# Editing a minibinder against adenine phosphoribosyltransferase

Our target is adenine phosphoribosyltransferase from Alkaliphilus metalliredigens: MNLDSKIRVIEDFPKKGISFKDITTLLKDKEAFRSMVDQLSDQLIDLDIDIVVGPEARGFLVGAPVAYKIGAGFVPIRKPGKLPGETISYEYELEYGTDSLEIHTDAIQPGQRVAILDDLLATGGTVVATAKLIEELGGEVVSINFLIELGFLNGGEVLKGYSVKSLLKY

We start from this 65-residue minibinder: DEEEEEKIKKIILKFWKEFEKKLKEFRKKKGWKPDEEELNKEELILLAQMLREFKEDTGIVIVPN

This is the structural model for those sequences.
């Protein structure tokens, strides 16, 4: 199935040369949603994944169904203060400040094989932070998978050394 | 459908107003012209980072081209 055709596009709005994509039309379409999950799962099924990790919030929408499909557990990564209990955090830089992410200290056991799933690869900062948290807990980041990649932002450069795949590249 | 598209455009405009405020501050810090019509690569990175953090409670995922 061509997933690109299922994404709503708001062209040249509010500025010419900038178009926005709305993936909710893909998510609500039962055949497109199944196809997305099946395609992402096919990329992972032979890698012996123990845990799928998804950063909030849209990483949950992509990662949790894939974790179920491949027989893995699912672990969320959230903004500070959202997870109850003991967490570790990682701070990273943005063009306009800093941000940070947290994971439970007991989310990953040393040696577990982990895939990171998210809806979008832009600059790679969120995903690098996610990978660092997993590695801090002794997990092995085996694969990083996205629905969408914005190639012109070169997020793949900060993810050099990881296996990175995207279903749609723009 | 036109009705859903108008709802999405309202959300995009809310985001865009916040982006324009941040863009002016960002350009000022860089010593760049505040009213430049085109976005350069660093400004597109700012846009992408702000979109990820945009907290409009709609369930809509917006991705720039």
């Amino acid at each position: 199935m061509n997933l690109d055709s299922k994404i709503r596009v708001i062209e040249d709005f509010p500025k010419k040369g900038i178009s926005f994509k709305d993936i909710t039309t893909l998510l609500k379409d039962k055949e497109a949603f199944r196809s997305m999950v099946d395609q992402l799962s096919d990329q992972l099924i032979d890698l012996d994944i123990d845990i799928v990790v998804g950063p909030e919030a849209r990483g949950f929408l992509v990662g949790a169904p894939v974790a179920y499909k491949i027989g893995a557990g699912f672990v969320p990564i959230r903004k500070p203060g959202k997870l109850p209990g003991e967490t570790i955090s990682y701070e990273y830089e943005l063009e306009y400040g800093t941000d940070s992410l947290e994971i439970h200290t007991d989310a990953i056991q040393p040696g577990q094989r982990v895939a990171i799933l998210d809806d979008l690869l832009a600059t790679g900062g969120t995903v690098v932070a996610t990978a660092k948290l997993i590695e801090e807990l002794g997990g092995e980041v085996v694969s990083i998978n996205f629905l969408i990649e914005l190639g012109f932002l070169n997020g793949g450069e900060v993810l050099k050394g990881y296996s990175v795949k995207s279903l749609l590249k723009y | 459908d036109e009705e859903e598209e108008e709802k999405i455009k309202k959300i995009i405009l809310k985001f865009w107003k916040e982006f324009e405020k941040k863009l002016k501050e960002f350009r000022k810090k860089k010593g760049w012209k505040p009213d430049e019509e085109e976005l350069n690569k660093e400004e597109l990175i700012l846009l992408a980072q702000m979109l990820r953090e945009f907290k409009e409670d709609t369930g809509i995922v917006i991705v720039p081209n």

Every structure and every effect on binding here comes from a computational prediction, with nothing measured at the bench.

## L51M and R52N

Our baseline is the starting design, and we begin in its second helix. L51 rests on target F20, while R52 forms a salt bridge with target D118 and a hydrogen bond with target T126. Where L51M and R52N are made, predicted affinity slips.

M51 only grazes target L120, and N52 target T126. Binder E53 also loses its salt bridge to target K79, so the cost may be spread across several contacts.

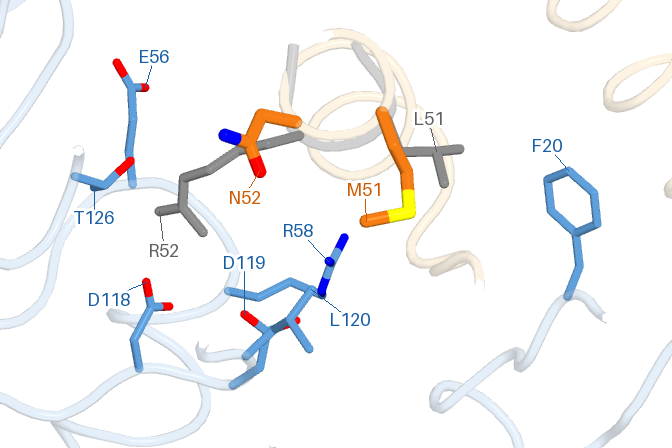
R52N and L51M near target F20, D118 and T126, with old side chains gray, new ones orange and target residues blue. The close-ups each come from a single predicted structure, whose polar contacts are dashed; only those that persist from model to model count as bonds in the text.

## I12H and Q49L

I12, in the first helix, nestles among target I10, F13, P14 and F20. Q49, in the second, touches target L94 and hydrogen-bonds to the target's E95 backbone. As a result of these edits, much predicted affinity is lost.

This mutant cannot be placed reliably, so we can only suspect that histidine suits the greasy patch poorly, or that leucine misses the hydrogen bond.

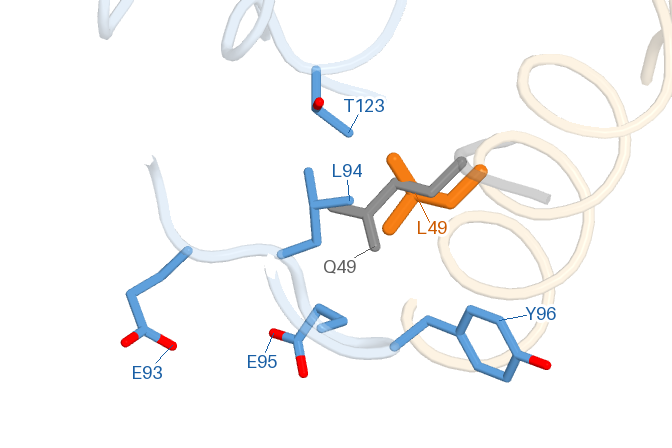
Q49L beside target L94, E95 and Y96.

## W16I and I60N

The first helix's W16 covers target P14, K15, I18 and F20, and the strand's I60 meets target D22. Introduced together, the edits give a modelled affinity that is severely compromised.

Again, no trustworthy arrangement emerges. Losing tryptophan's broad ring is one plausible cause.

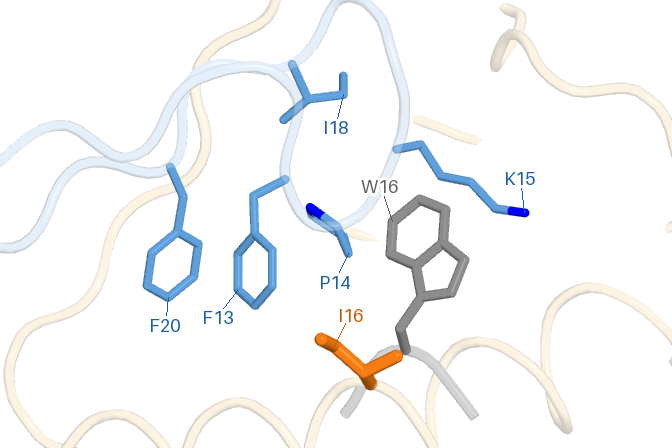
W16I among target P14, K15, I18 and F20.

## Q49E and P64I

Back to Q49 and its bond to target E95, now paired with P64, a strand residue without a steady partner. This mutant is predicted to associate about as readily as the baseline, which we keep.

E49 preserves the hydrogen bond, perhaps explaining the tolerance. I64 reaches target I18 and F152, while binder I62 trades target F20 for I18.

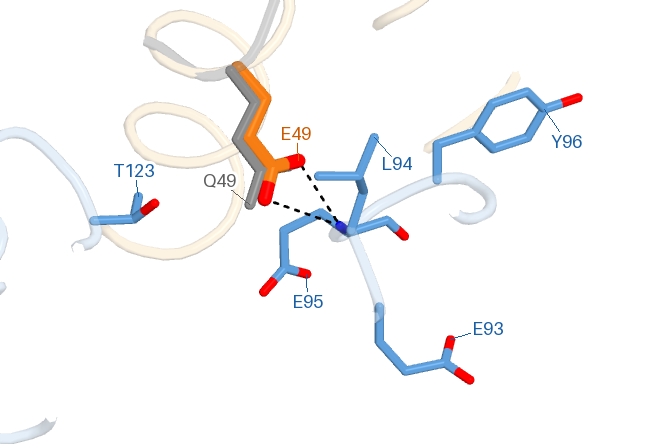
Q49E with target L94, E95 and Y96.

## M50G and I60Q

M50, in the second helix, leans on target Y96, and I60 on target D22. If both edits are introduced, the computed verdict is impairment.

Q60 adds a hydrogen bond to target D22 and touches target F20, but G50 holds nothing, and binder E53's salt bridge goes. The losses apparently outweigh the additions.

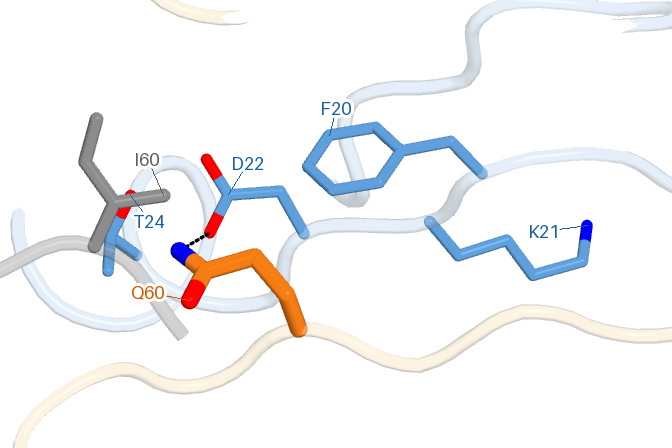
I60Q near target F20 and D22, with the old binder overlaid on the new pose.

## K41L and L46E

Along the second helix, K41 skims target F152 and N154, and L46 lies against target E95 and Y96. Judged against the baseline, these edits confer diminished predicted binding.

L41 remains peripheral. E46 still meets target Y96 but brings negative charge beside target E95, so repulsion is a reasonable suspect.

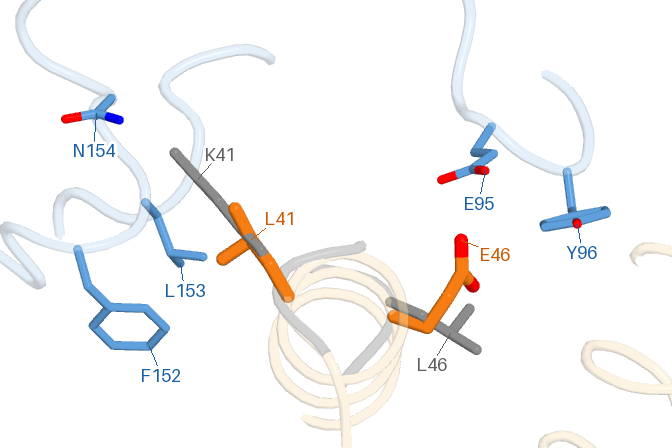
L46E and K41L with target E95, Y96 and F152.

## I45P and R52Y

I45 contacts target E95 and T123, and R52, remember, pairs with target D118. Where these edits are made, computed affinity falls.

Y52 keeps the hydrogen bond to target T126 without the salt bridge. P45 retains only target E95, and proline may also distort the second helix.

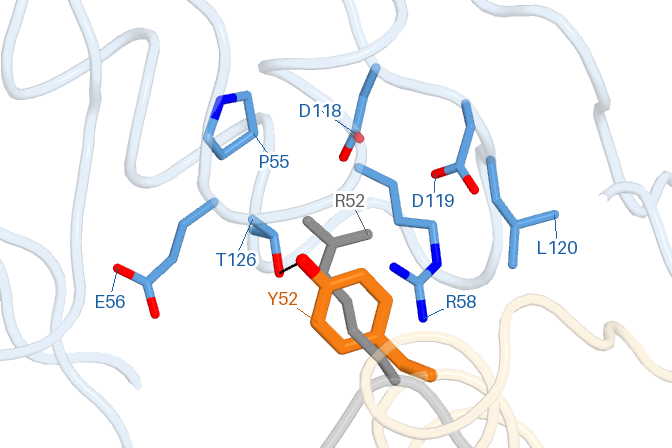
R52Y near target D118 and T126.

## W16M and V61H

W16 spans the target patch around P14, while the strand's V61 just brushes target K21, R58 and D119. As a result of this pair, predicted affinity drops sharply.

H61 gains a backbone hydrogen bond with target K21, but M16 no longer reaches target K15 or I18. Both tryptophan replacements accompany large losses, suggesting the ring matters, although neither is tested alone.

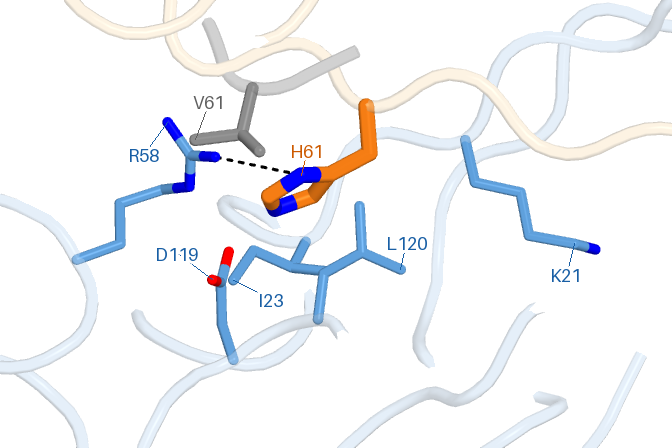
V61H by target K21, I23 and R58, with the old binder overlaid on the new pose.

## E4I and L46N

E4, in the first helix, hardly reaches target R8, whereas L46 sits on target E95 and Y96. Introduced into the binder, these edits compromise expected affinity.

I4 stays marginal, and N46 lets go of target Y96. Since a neutral replacement also accompanies a loss, position 46 probably favors hydrophobic bulk.

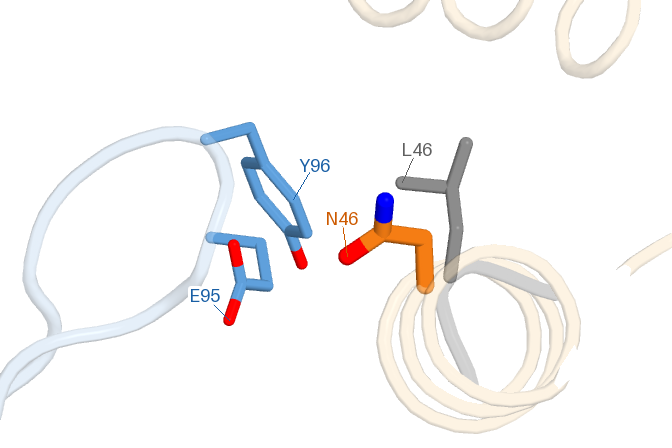
L46N beside target E95 and Y96.

## L51G and I60L

Now take L51, on target F20, and I60, on target D22. This mutant is predicted to associate more readily, and it becomes our baseline.

L60 keeps target D22, and G51 has no lasting contact. But look at the neighbors: binder F54 now meets target F20, and hydrogen bonds link binder Q49 to target Y96 and binder K55 to target R58. Removing bulk may let the helix settle differently, though either edit could contribute.

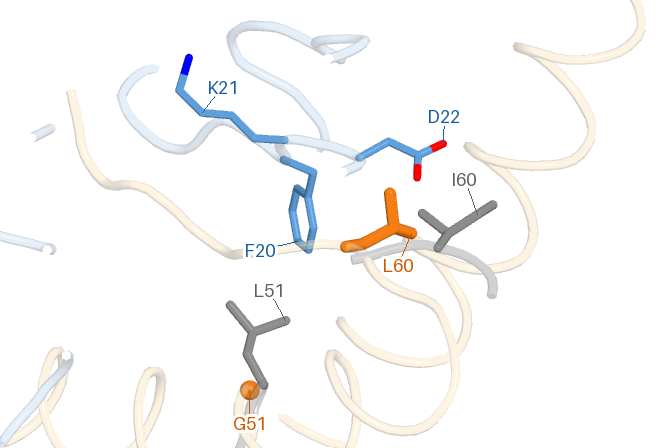
I60L and L51G near target F20 and D22, with the old binder overlaid on the new pose.

## E37R and Q49N

The backbone of loop residue E37 bonds to target K15, while Q49 touches target L94 and bonds to target Y96. If these edits are introduced, the predicted verdict is essentially no change, so the baseline stays.

R37 has no regular partner, and N49 rests on target Y96. Those hydrogen bonds seem dispensable here.

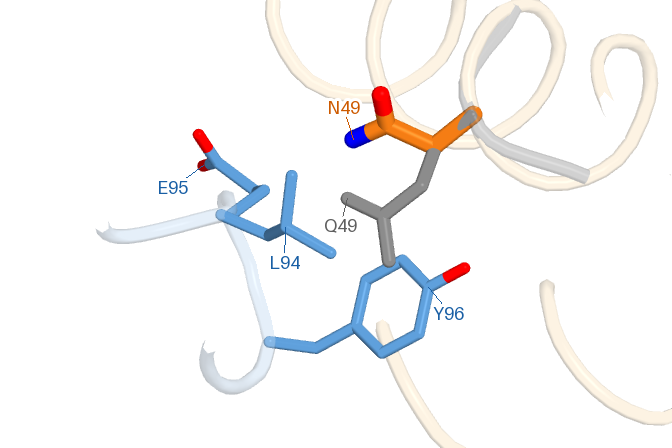
Q49N alongside target L94, E95 and Y96.

## K41I and E56K

K41 grazes target F152. The binder's E56, late in the second helix, hydrogen-bonds to the backbone of target A57 and R58. Judged against the baseline, the pair confers greatly diminished modelled binding.

I41 remains marginal. K56 forms a salt bridge with the target's own E56, but gives up those hydrogen bonds and approaches positive target K79, probably a poor exchange.

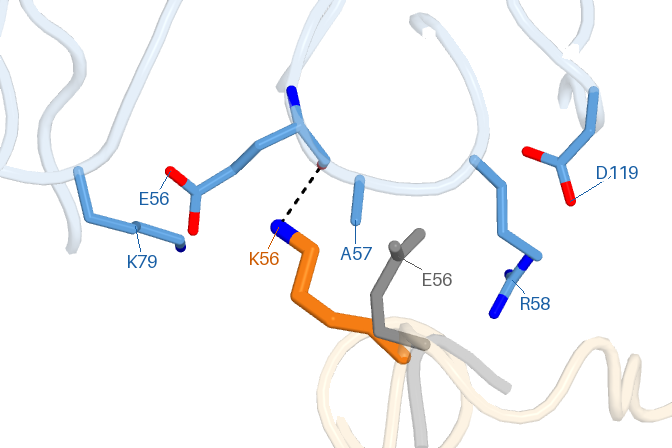
Binder E56K among target E56, A57, R58 and K79.

## K9L and G59I

The first helix's K9 lies across target I10 and F13. G59, in the loop before the strand, bonds backbone to backbone with target I23. Where both edits are made, expected affinity slips.

L9 loses target I10, and I59 loses the backbone bond. That bond may depend on a conformation that glycine adopts easily.

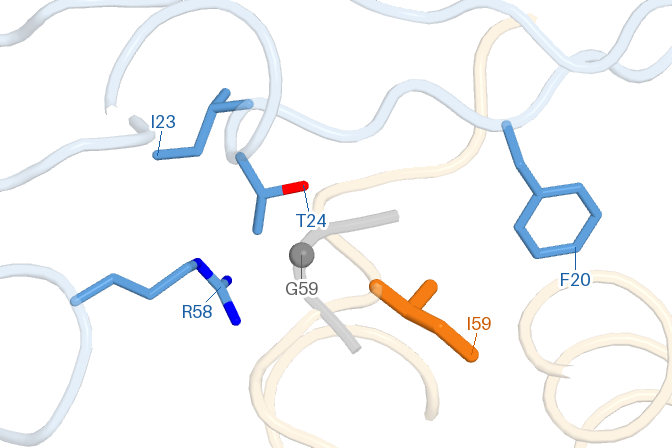
G59I near target I23 and R58.

## E42S and G59F

We revisit G59's link to target I23, along with the second helix's E42, which sits near like-charged target E95. As a result of these edits, computed affinity is lost.

S42 removes a possible repulsion, and F59 lies against target I23 and R58. Yet the backbone bond disappears again, strengthening the case for glycine.

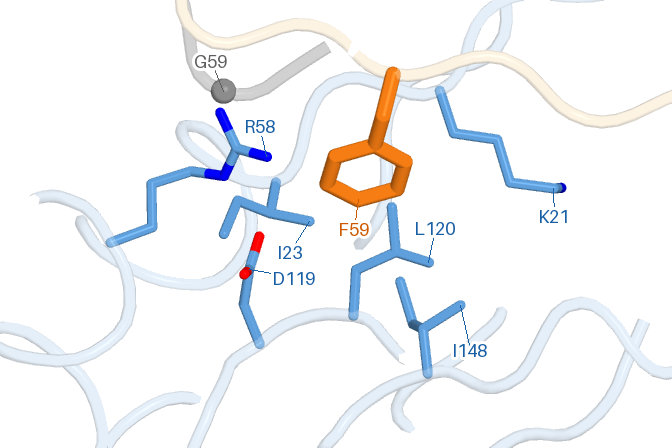
G59F by target I23 and R58, with the old binder overlaid on the new pose.

## I12M and V61S

I12 occupies the patch around target F13. In this baseline, V61 touches target L120 and pairs with the target's K21 backbone. Introduced together, the edits leave predicted affinity badly compromised.

M12 loses target P14, and S61 keeps the backbone bond but loses target L120. Branched hydrophobic side chains may fit both places best, though we cannot separate the effects.

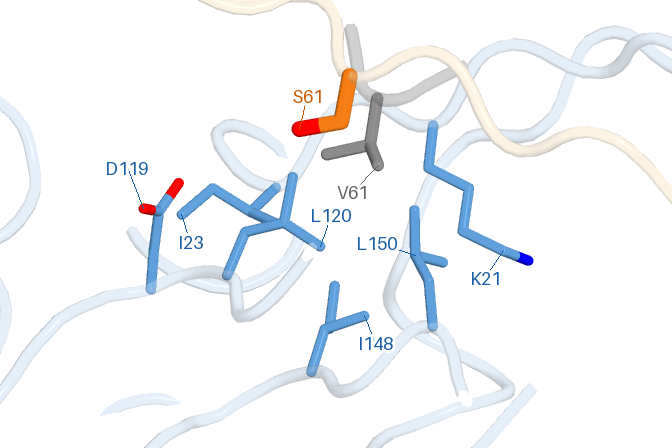
V61S with target K21, L120 and L150.

## R52H and I62V

R52 still bonds to target T126, though this baseline lacks its salt bridge. The strand's I62 touches target F20. This mutant is expected to associate more readily, and we carry both edits forward.

H52 merely brushes target T126, and V62 keeps target F20. Binder L46 and M50 regain target E95 and Y96 respectively, so the benefit may be indirect.

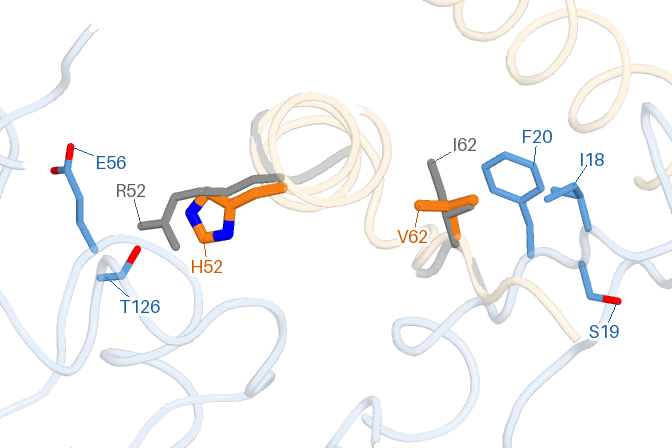
I62V and R52H near target F20 and T126.

## D1G and K55A

D1, at the binder's tip, has no stable contact. K55, in the second helix, touches target L120 and forms a salt bridge with target D119. If these edits are introduced, the computed verdict is little change, and we keep the baseline.

A55 retains the backbone bond to target R58, which may matter more than the side chain.

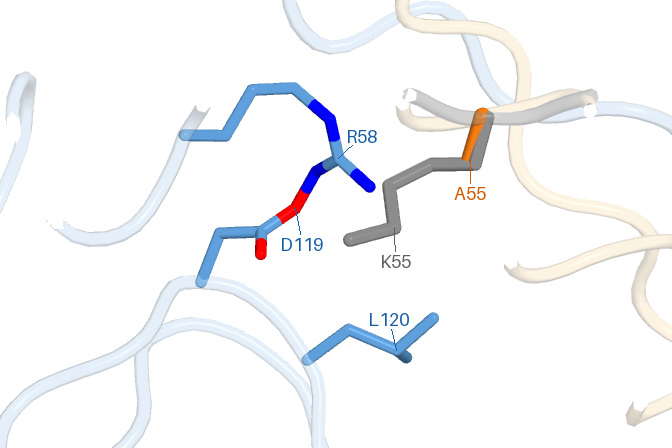
K55A beside target R58, D119 and L120.

## A48G and P64V

A48, in the second helix, meets target L153, and P64 now rests on target I18 and F152. Judged against the baseline, these edits confer improved predicted binding, so we adopt them.

G48 lightly touches target A122 and L153, V64 keeps proline's partners, and binder V63 gains target Y170. The strand may sit better, but the contacts offer no clear explanation.

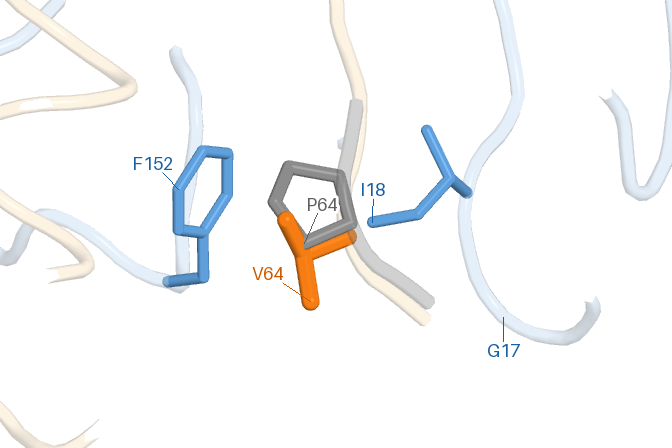
P64V with target G17, I18 and F152.

## What this target wants

Our best design carries A48G, L51G, R52H, I60L, I62V and P64V, and is predicted to bind far better than the start: DEEEEEKIKKIILKFWKEFEKKLKEFRKKKGWKPDEEELNKEELILLGQMGHEFKEDTGLVVVVN

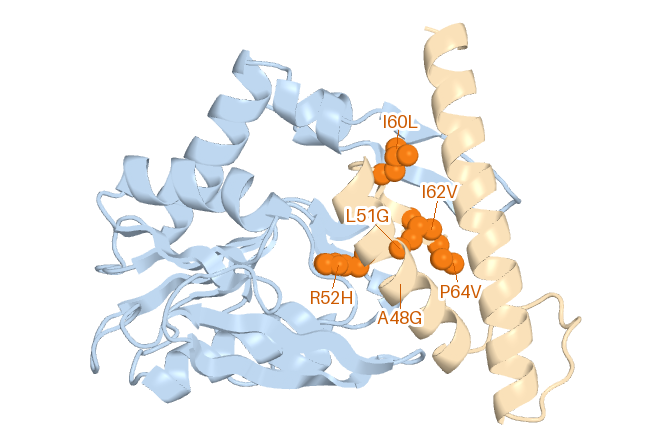
The final complex, with the target pale blue, the binder pale orange and the changed side chains as orange spheres.

So what do the predictions favor? On the first helix, they favor branched I12 and aromatic W16 against the target's hydrophobic stretch from I10 to F20. On the second, they favor hydrophobic L46 and M50 at target Y96, a polar residue at 49, and binder E56 against the target's A57 backbone. Smaller residues at 48, 51 and 52 accompany gains, always alongside another edit.

Further along, they favor glycine at 59 and a strand that pairs with the target's backbone, with leucine at 60 and valines from 61 to 64.

They argue against replacing I12, W16 or V61, and against polar residues at 46 or 60, proline at 45, lysine at 56 and bulk at 59. Because every mutant carries two edits, each of these preferences remains an inference.